# Interface review of a minibinder for a response regulatory domain

The target is a response regulatory domain-containing protein.

Target sequence: MKTILLVEDNPQDEKLTLRALRRADVVDRIDVVRDGQQALDYLFRQGEYADREGPLLPTVVLLDIGLPRLSGVEVLAELRAREQTRLLPVVILTSSDEEIDRLGSYRNGANSYVRKPLDFDDFARTVAALGVYWVATNAPPPGLDAR

Starting binder sequence: QFASEEARLRYMGAFSQLLAALLQLRMKPGPEAEKEVRKAKARARRFFGFSDEEVERIEADVNRFLDRFLAQ

Co-folded model of the target and the binder:
Amino acid sequence: MKTILLVEDNPQDEKLTLRALRRADVVDRIDVVRDGQQALDYLFRQGEYADREGPLLPTVVLLDIGLPRLSGVEVLAELRAREQTRLLPVVILTSSDEEIDRLGSYRNGANSYVRKPLDFDDFARTVAALGVYWVATNAPPPGLDAR
Amino acid sequence: QFASEEARLRYMGAFSQLLAALLQLRMKPGPEAEKEVRKAKARARRFFGFSDEEVERIEADVNRFLDRFLAQ
Repeated sequence: MKTILLVEDNPQDEKLTLRALRRADVVDRIDVVRDGQQALDYLFRQGEYADREGPLLPTVVLLDIGLPRLSGVEVLAELRAREQTRLLPVVILTSSDEEIDRLGSYRNGANSYVRKPLDFDDFARTVAALGVYWVATNAPPPGLDAR
Repeated sequence: QFASEEARLRYMGAFSQLLAALLQLRMKPGPEAEKEVRKAKARARRFFGFSDEEVERIEADVNRFLDRFLAQ
């Protein structure tokens, strides 16, 4: 089961992102949380997510934190400090070049930093391409264990 | 292939930044999109430590991916 975790605090951006990912049809499940604490609770099965269904970890985390947000840095630090999530793919989506450059300079462990276009068609294609790439490339193909 | 999972994920991270920028260049060619590609390449060097030659190879890989993705 292939899952994307979307971390997004803006309801309109959430709806646009979900629409784009569903149109691309690359995953079985998309789960949404709205802040950094919820993301940690989801990933470590704590709090309101203690009994969540699905795989132990999502295939990729899309972290869409608007400016100015410090919770994204804290989430990344926690993920990279624990062996279970040290290599979990995290892609930051943000509308700000300043935020991208700041986060990248801190070596916070995000795997990629993608500027979120305002135009819906550009956004949909960008998210679809990212979804195809990360889901198809990051997970081993079925049957590799047969060797 | 890759020497480690960290190396693989580092490559995929730079790939994703270039993918987003190069896709935008294909969708809306022009000086602004070209600037986005230059920024993505600079970030691949600064954030992920790739050389100029490695960035050129990643760019070529992204363009091959986009040829297949958009030809669908």

All structures and binding effects described here are computed, not measured.

## The aromatic center and its charged borders

Trial 1 grafts M12K and F50Y onto the starting binder and improves its predicted grip. On binder helix 1, M12 rests against target Y133, W134 and N138. K12 gives up N138 but keeps the rings, which can accommodate lysine's long hydrocarbon stem. Binder loop position 50 makes no lasting contact either way, so the contacts do not explain the gain. This design becomes the template, the best so far and the basis for further substitutions.

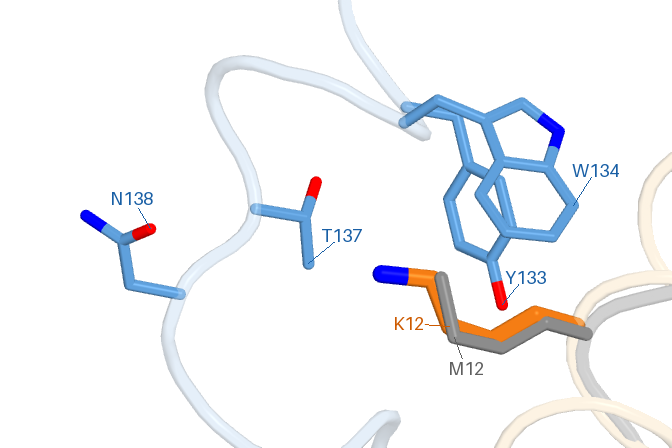
M12K beside target Y133 and W134, with the old side chain gray, the new one orange and target residues blue. In every panel, a dashed line is a polar contact in that particular model; the text follows the consensus of the predictions, so the two can differ.

In trial 2, after K12M and R43K, predicted binding is reduced. Binder M12 touches the same rings as K12. On helix 2, R43 forms salt bridges with target D97 and D101, whereas K43 bridges only to D101, and binder R46 loses its own bridge to that residue. The thinner charge network is a plausible cause, though the reversion may contribute. The template stays.

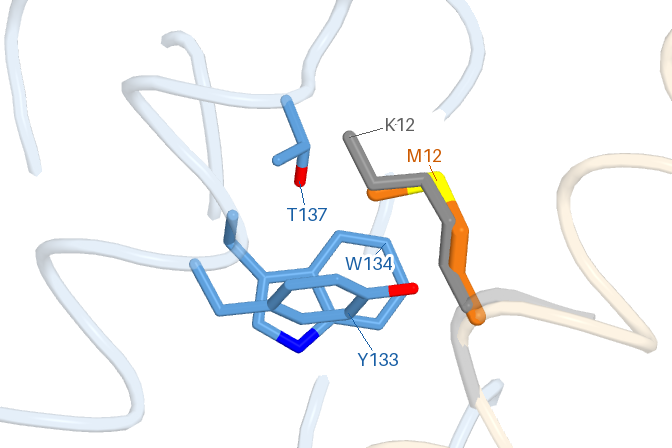
K12M beside target Y133, W134 and T137.

Trial 3 brings Q1G and K28H, and the modelled interaction is reinforced. Binder G1 only grazes target P140 and D145. In the loop after helix 1, H28 trades lysine's salt bridges with target D119 and D122 for a hydrogen bond and packing at D122. Binder Q24 also settles against target P117 and D122, so a closer local fit may outweigh the lost charge pairing. Both substitutions enter the template.

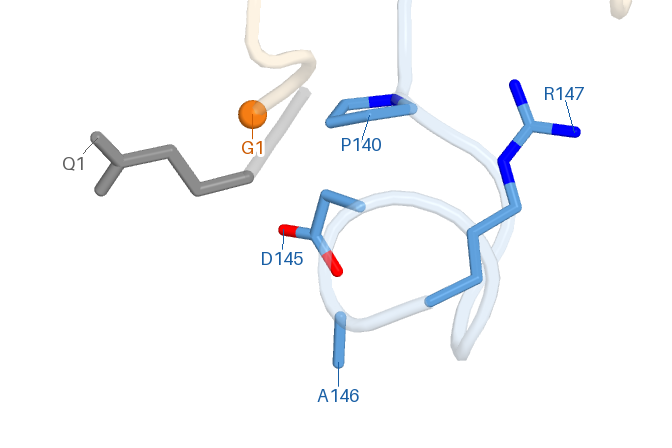
Q1G with target P140 and D145.

With G13E and E36Q in place in trial 4, the binder is predicted to underperform the template. G13 on helix 1 makes a backbone hydrogen bond to target S112. E13 loses it, while bridging to target R107 and bonding to the N111 backbone. On helix 2, Q36 turns a repulsion from target D97 into a hydrogen bond but forfeits the salt bridge to target R115. The new bonds apparently do not repay the losses, and neither substitution is kept.

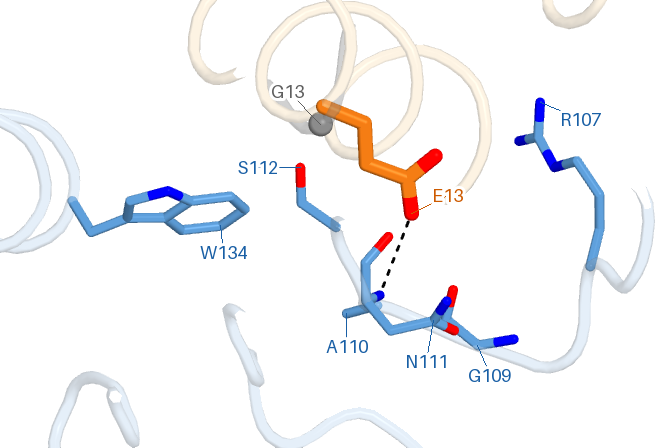
G13E among target R107, N111 and S112.

## Binder rings and their neighboring surfaces

For the binder carrying D61L and F65L in trial 5, the computed association is strongly disfavored relative to the template. Both sit on helix 3. L61 leans on target P141, which aspartate only brushed. F65 spans target V132 and Y133, but L65 reaches only Y133. Leucine may be too small to replace the broad phenyl ring, although the pair cannot be separated. Both are dropped.

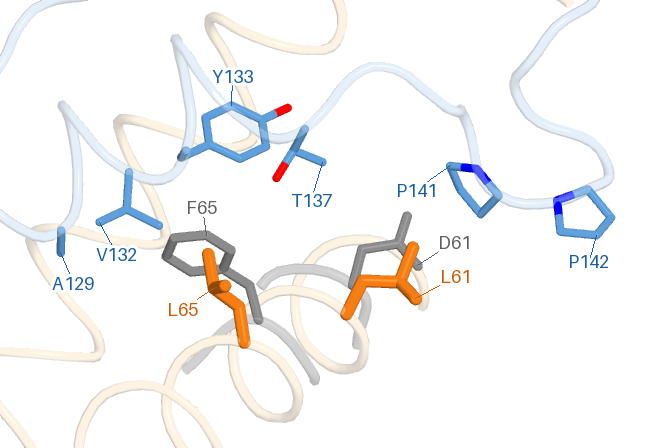
F65L and D61L with target V132, Y133 and P141.

In trial 6, grafting H28Y and Y50D onto the template greatly loosens its predicted grip. Binder Y28 hydrogen-bonds to target D119 as well as D122, yet binder Q24 loses its hold on target P117 and D122. Y50, which in this template lies against target R147, gives way to an aspartate with no stable partner. The larger ring may displace Q24, or the loss at position 50 may matter. The template stands.

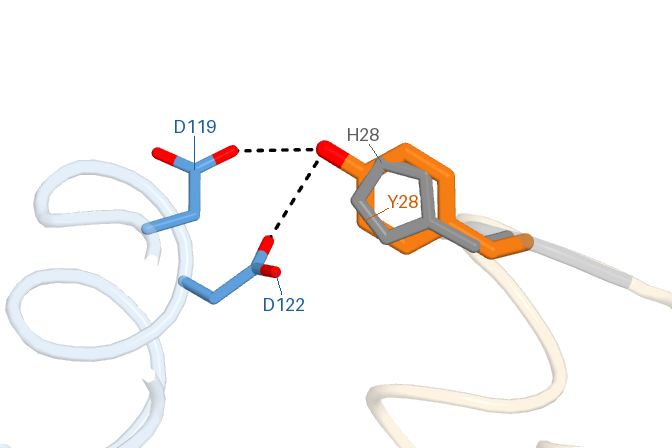
H28Y beside target D119 and D122.

After L9T and F47R in trial 7, binding is expected to weaken. L9 on helix 1 nestles among target L87, P89 and W134, while the shorter, polar T9 merely skims target N111. On helix 2, R47 bonds to the backbone of target G104 and A110 and meets Y113, but abandons phenylalanine's packing against target I100 and D101. Each change gives up nonpolar contact, a likely cost, and neither is retained.

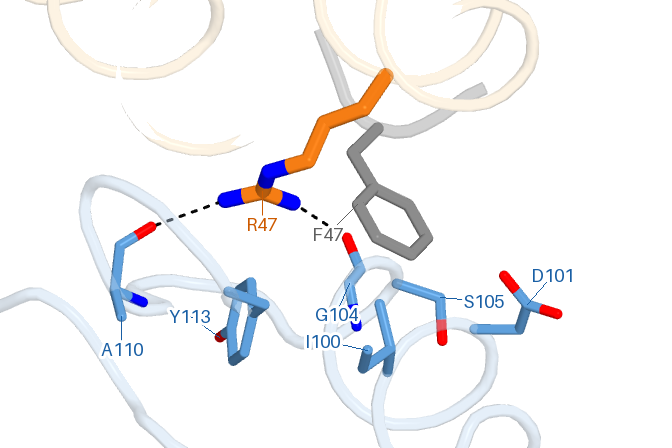
F47R among target I100, D101, G104, A110 and Y113.

## The strand, the acidic helix and the target's tail

Trial 8 introduces Q17L and P31E, which together reinforce the predicted interaction. On helix 1, L17 lies against Y113 in a target strand, as glutamine did. Position 31 on helix 2 has no persistent partner before or after. Leucine may suit the aromatic surface because it avoids burying a polar amide, but no new contact accounts for the gain. Both join the template.

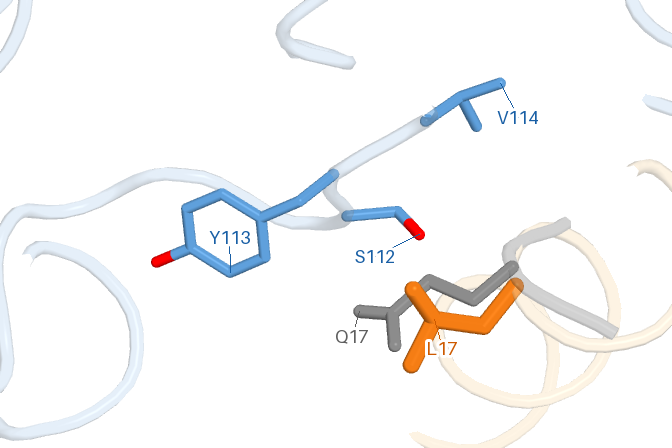
Q17L beside target S112, Y113 and V114.

With R46N and R57D in trial 9, the binder is expected to fall short of the template. On helix 2, the short, neutral N46 loses arginine's salt bridge to target D101. On helix 3, D57 rests against L144 in the target's tail, which R57 only grazed. The missing bridge, also lost in trial 2, seems the likelier cause. Neither is kept.

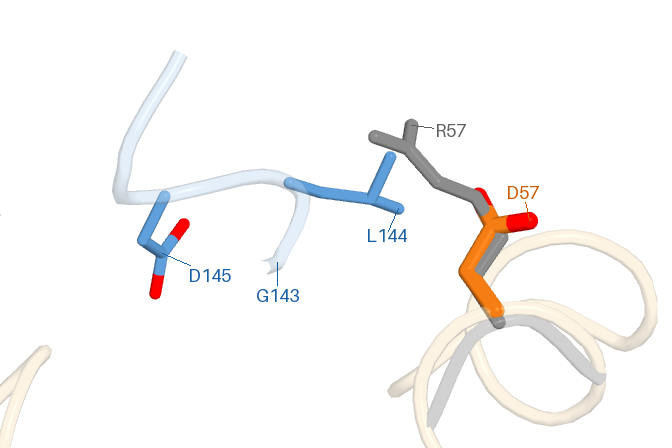
R57D near target G143, L144 and D145.

For the trial 10 binder, carrying R43K and F69L, the modelled association is much less favorable than the template's. K43 still touches target I100 but loses the salt bridges to D97 and D101 and a hydrogen bond to the D97 backbone. Arginine's forked guanidinium can engage neighboring acceptors in a way lysine seldom matches. On helix 3, L69 keeps target A129 and V132 but no longer covers A128. Both losses may contribute, and the pair is discarded.

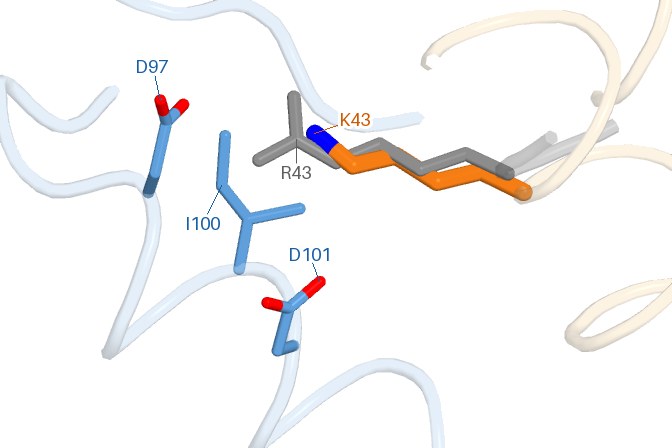
R43K facing target D97, I100 and D101.

## Along helix 1 and around the rim

Grafting Y11F and L17S onto the template in trial 11 loosens its computed grip. Binder F11 keeps target L144 and exchanges P142 for P141. Binder S17 replaces packing against target Y113 with hydrogen bonds to its backbone and to target S112, while binder L9 slips off target W134. Alongside trial 8, this suggests that position 17 prefers a nonpolar side chain, though neither trial isolates it. The template is unchanged.

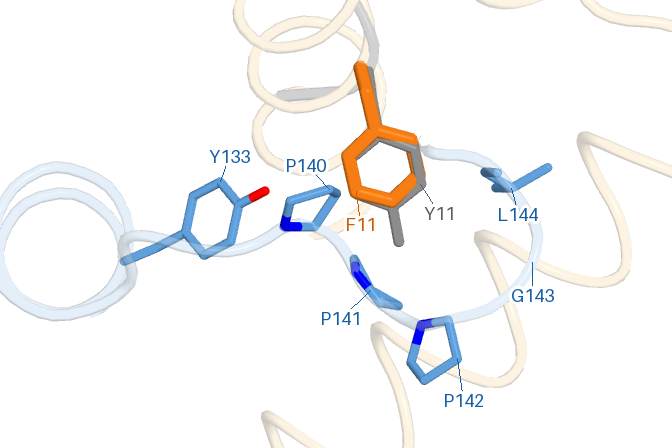
Y11F with target P141, P142 and L144.

In trial 12, predicted binding after L19V and E54V is reduced. Binder L19 spans target A129 and L130, but the shorter valine reaches only L130. On helix 3, V54 loses glutamate's contact with target L144. Binder E6, Q24 and F48 also part from target R86, D122 and N111, respectively, so the shorter side chains may alter how the binder seats. Both are set aside.

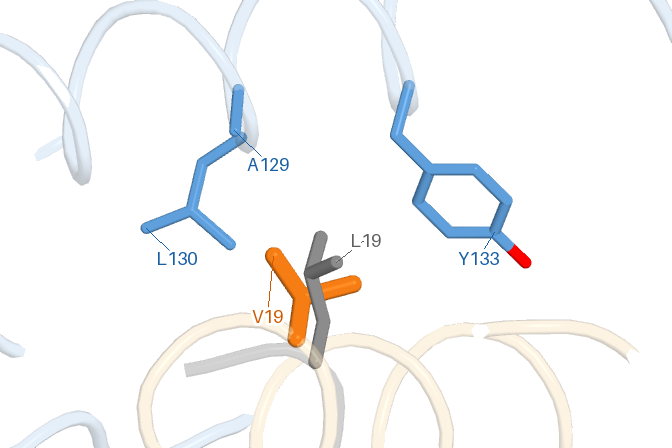
L19V beside target A129, L130 and Y133.

Trial 13 makes E5I and M27D, and the predicted interaction is essentially undisturbed. Binder I5 loses glutamate's contact with target L87. M27 lies across target D122 and R125, where D27 gains a salt bridge to the arginine but sits near the aspartate's like charge. These effects may cancel. The bridge from binder E6 to target R86 also disappears without evident net cost. The template stays as it was.

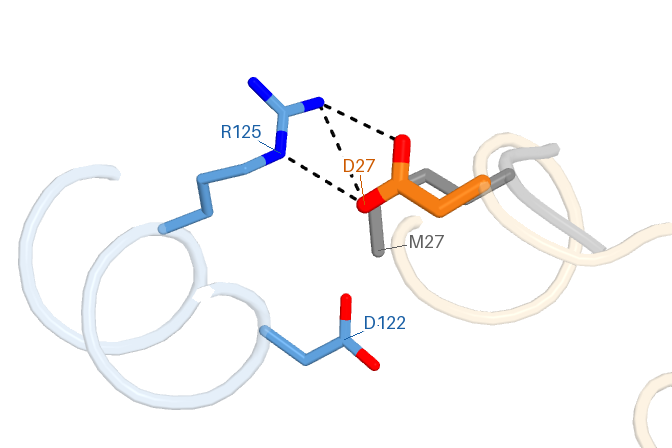
M27D with target D122 and R125.

With A44V and R64A in trial 14, the binder is predicted to roughly match the template. Neither position, on helices 2 and 3 respectively, engages the target consistently before or after, which fits the result. Binder L17 loses target Y113 while binder A20 gains target V114, suggesting some latitude along the strand. Neither substitution is adopted.

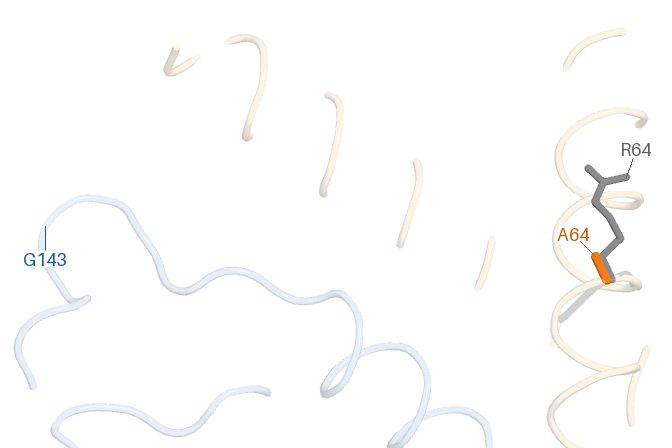
R64A with target G143.

For the binder carrying S16A and Q24L in trial 15, the computed association is strongly disfavored. A16 still touches target W134 but lacks the hydroxyl that hydrogen-bonded to it, and binder L9 loses that ring too. L24 leaves target P117 and only brushes D122, an acidic neighbor poorly suited to leucine. Either change on helix 1 could explain the drop, and both are rejected.

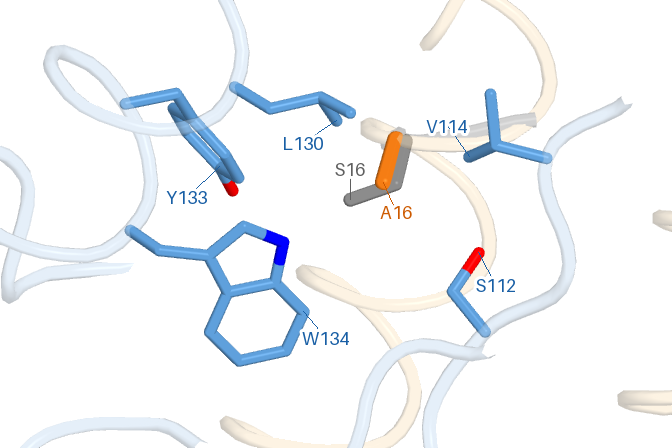
S16A among target S112, Y133 and W134.

Trial 16 grafts E6W and Q24F onto the template and loosens its predicted grip. Binder W6 lies against target R80 and L87 but cannot keep glutamate's salt bridge to R86. F24, like L24, loses target P117 and scarcely reaches D122. Since trial 13 tolerates losing the same bridge, position 24 is the more likely cause. The template is retained.

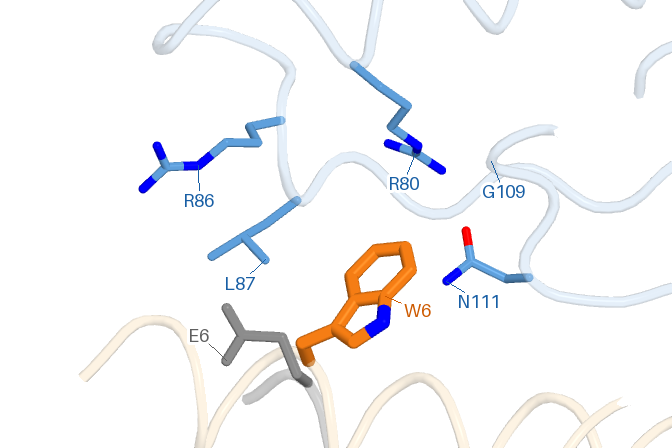
E6W beside target R80, R86 and L87.

## The assembled interface

The best design overall comes from trial 8 and carries Q1G, M12K, Q17L, K28H, P31E and F50Y. It is predicted to bind far better than the start, and its interface is modelled with confidence.

Final binder sequence: GFASEEARLRYKGAFSLLLAALLQLRMHPGEEAEKEVRKAKARARRFFGYSDEEVERIEADVNRFLDRFLAQ

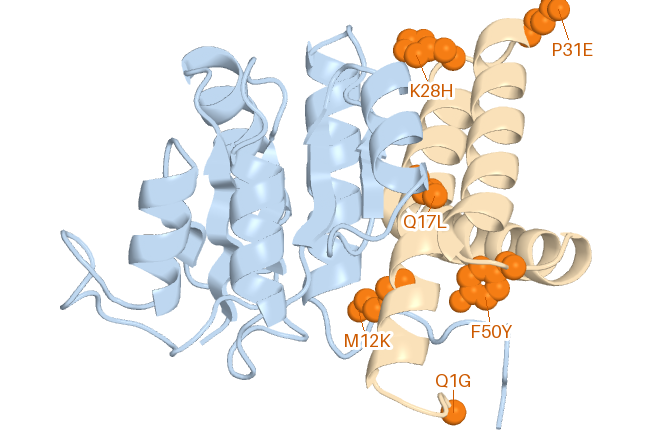
The final complex, with the target pale blue, the binder pale orange and side chains that differ from the start as orange spheres.

Because substitutions come in pairs, preferences at single positions remain inferences. The predictions favor substantial nonpolar side chains: binder L9 against target L87, P89 and W134, L17 against target Y113, and L19 against target A129 and L130. They also favor the rings of binder F47 over target I100 and G104, and of F65 and F69 along the target helix from A128 to Y133.

Among polar contacts, they favor binder R43 and R46 facing the target's D97 and D101 patch, the S16 hydroxyl at target W134, and Q24 with H28 around target D122. Binder K12 beside the target's rings and G13 at its strand are also worth keeping. The predictions argue against shrinking the hydrophobic side chains, exchanging them for polar ones to gain hydrogen bonds, replacing the arginines at the acidic patch, or making binder position 24 hydrophobic.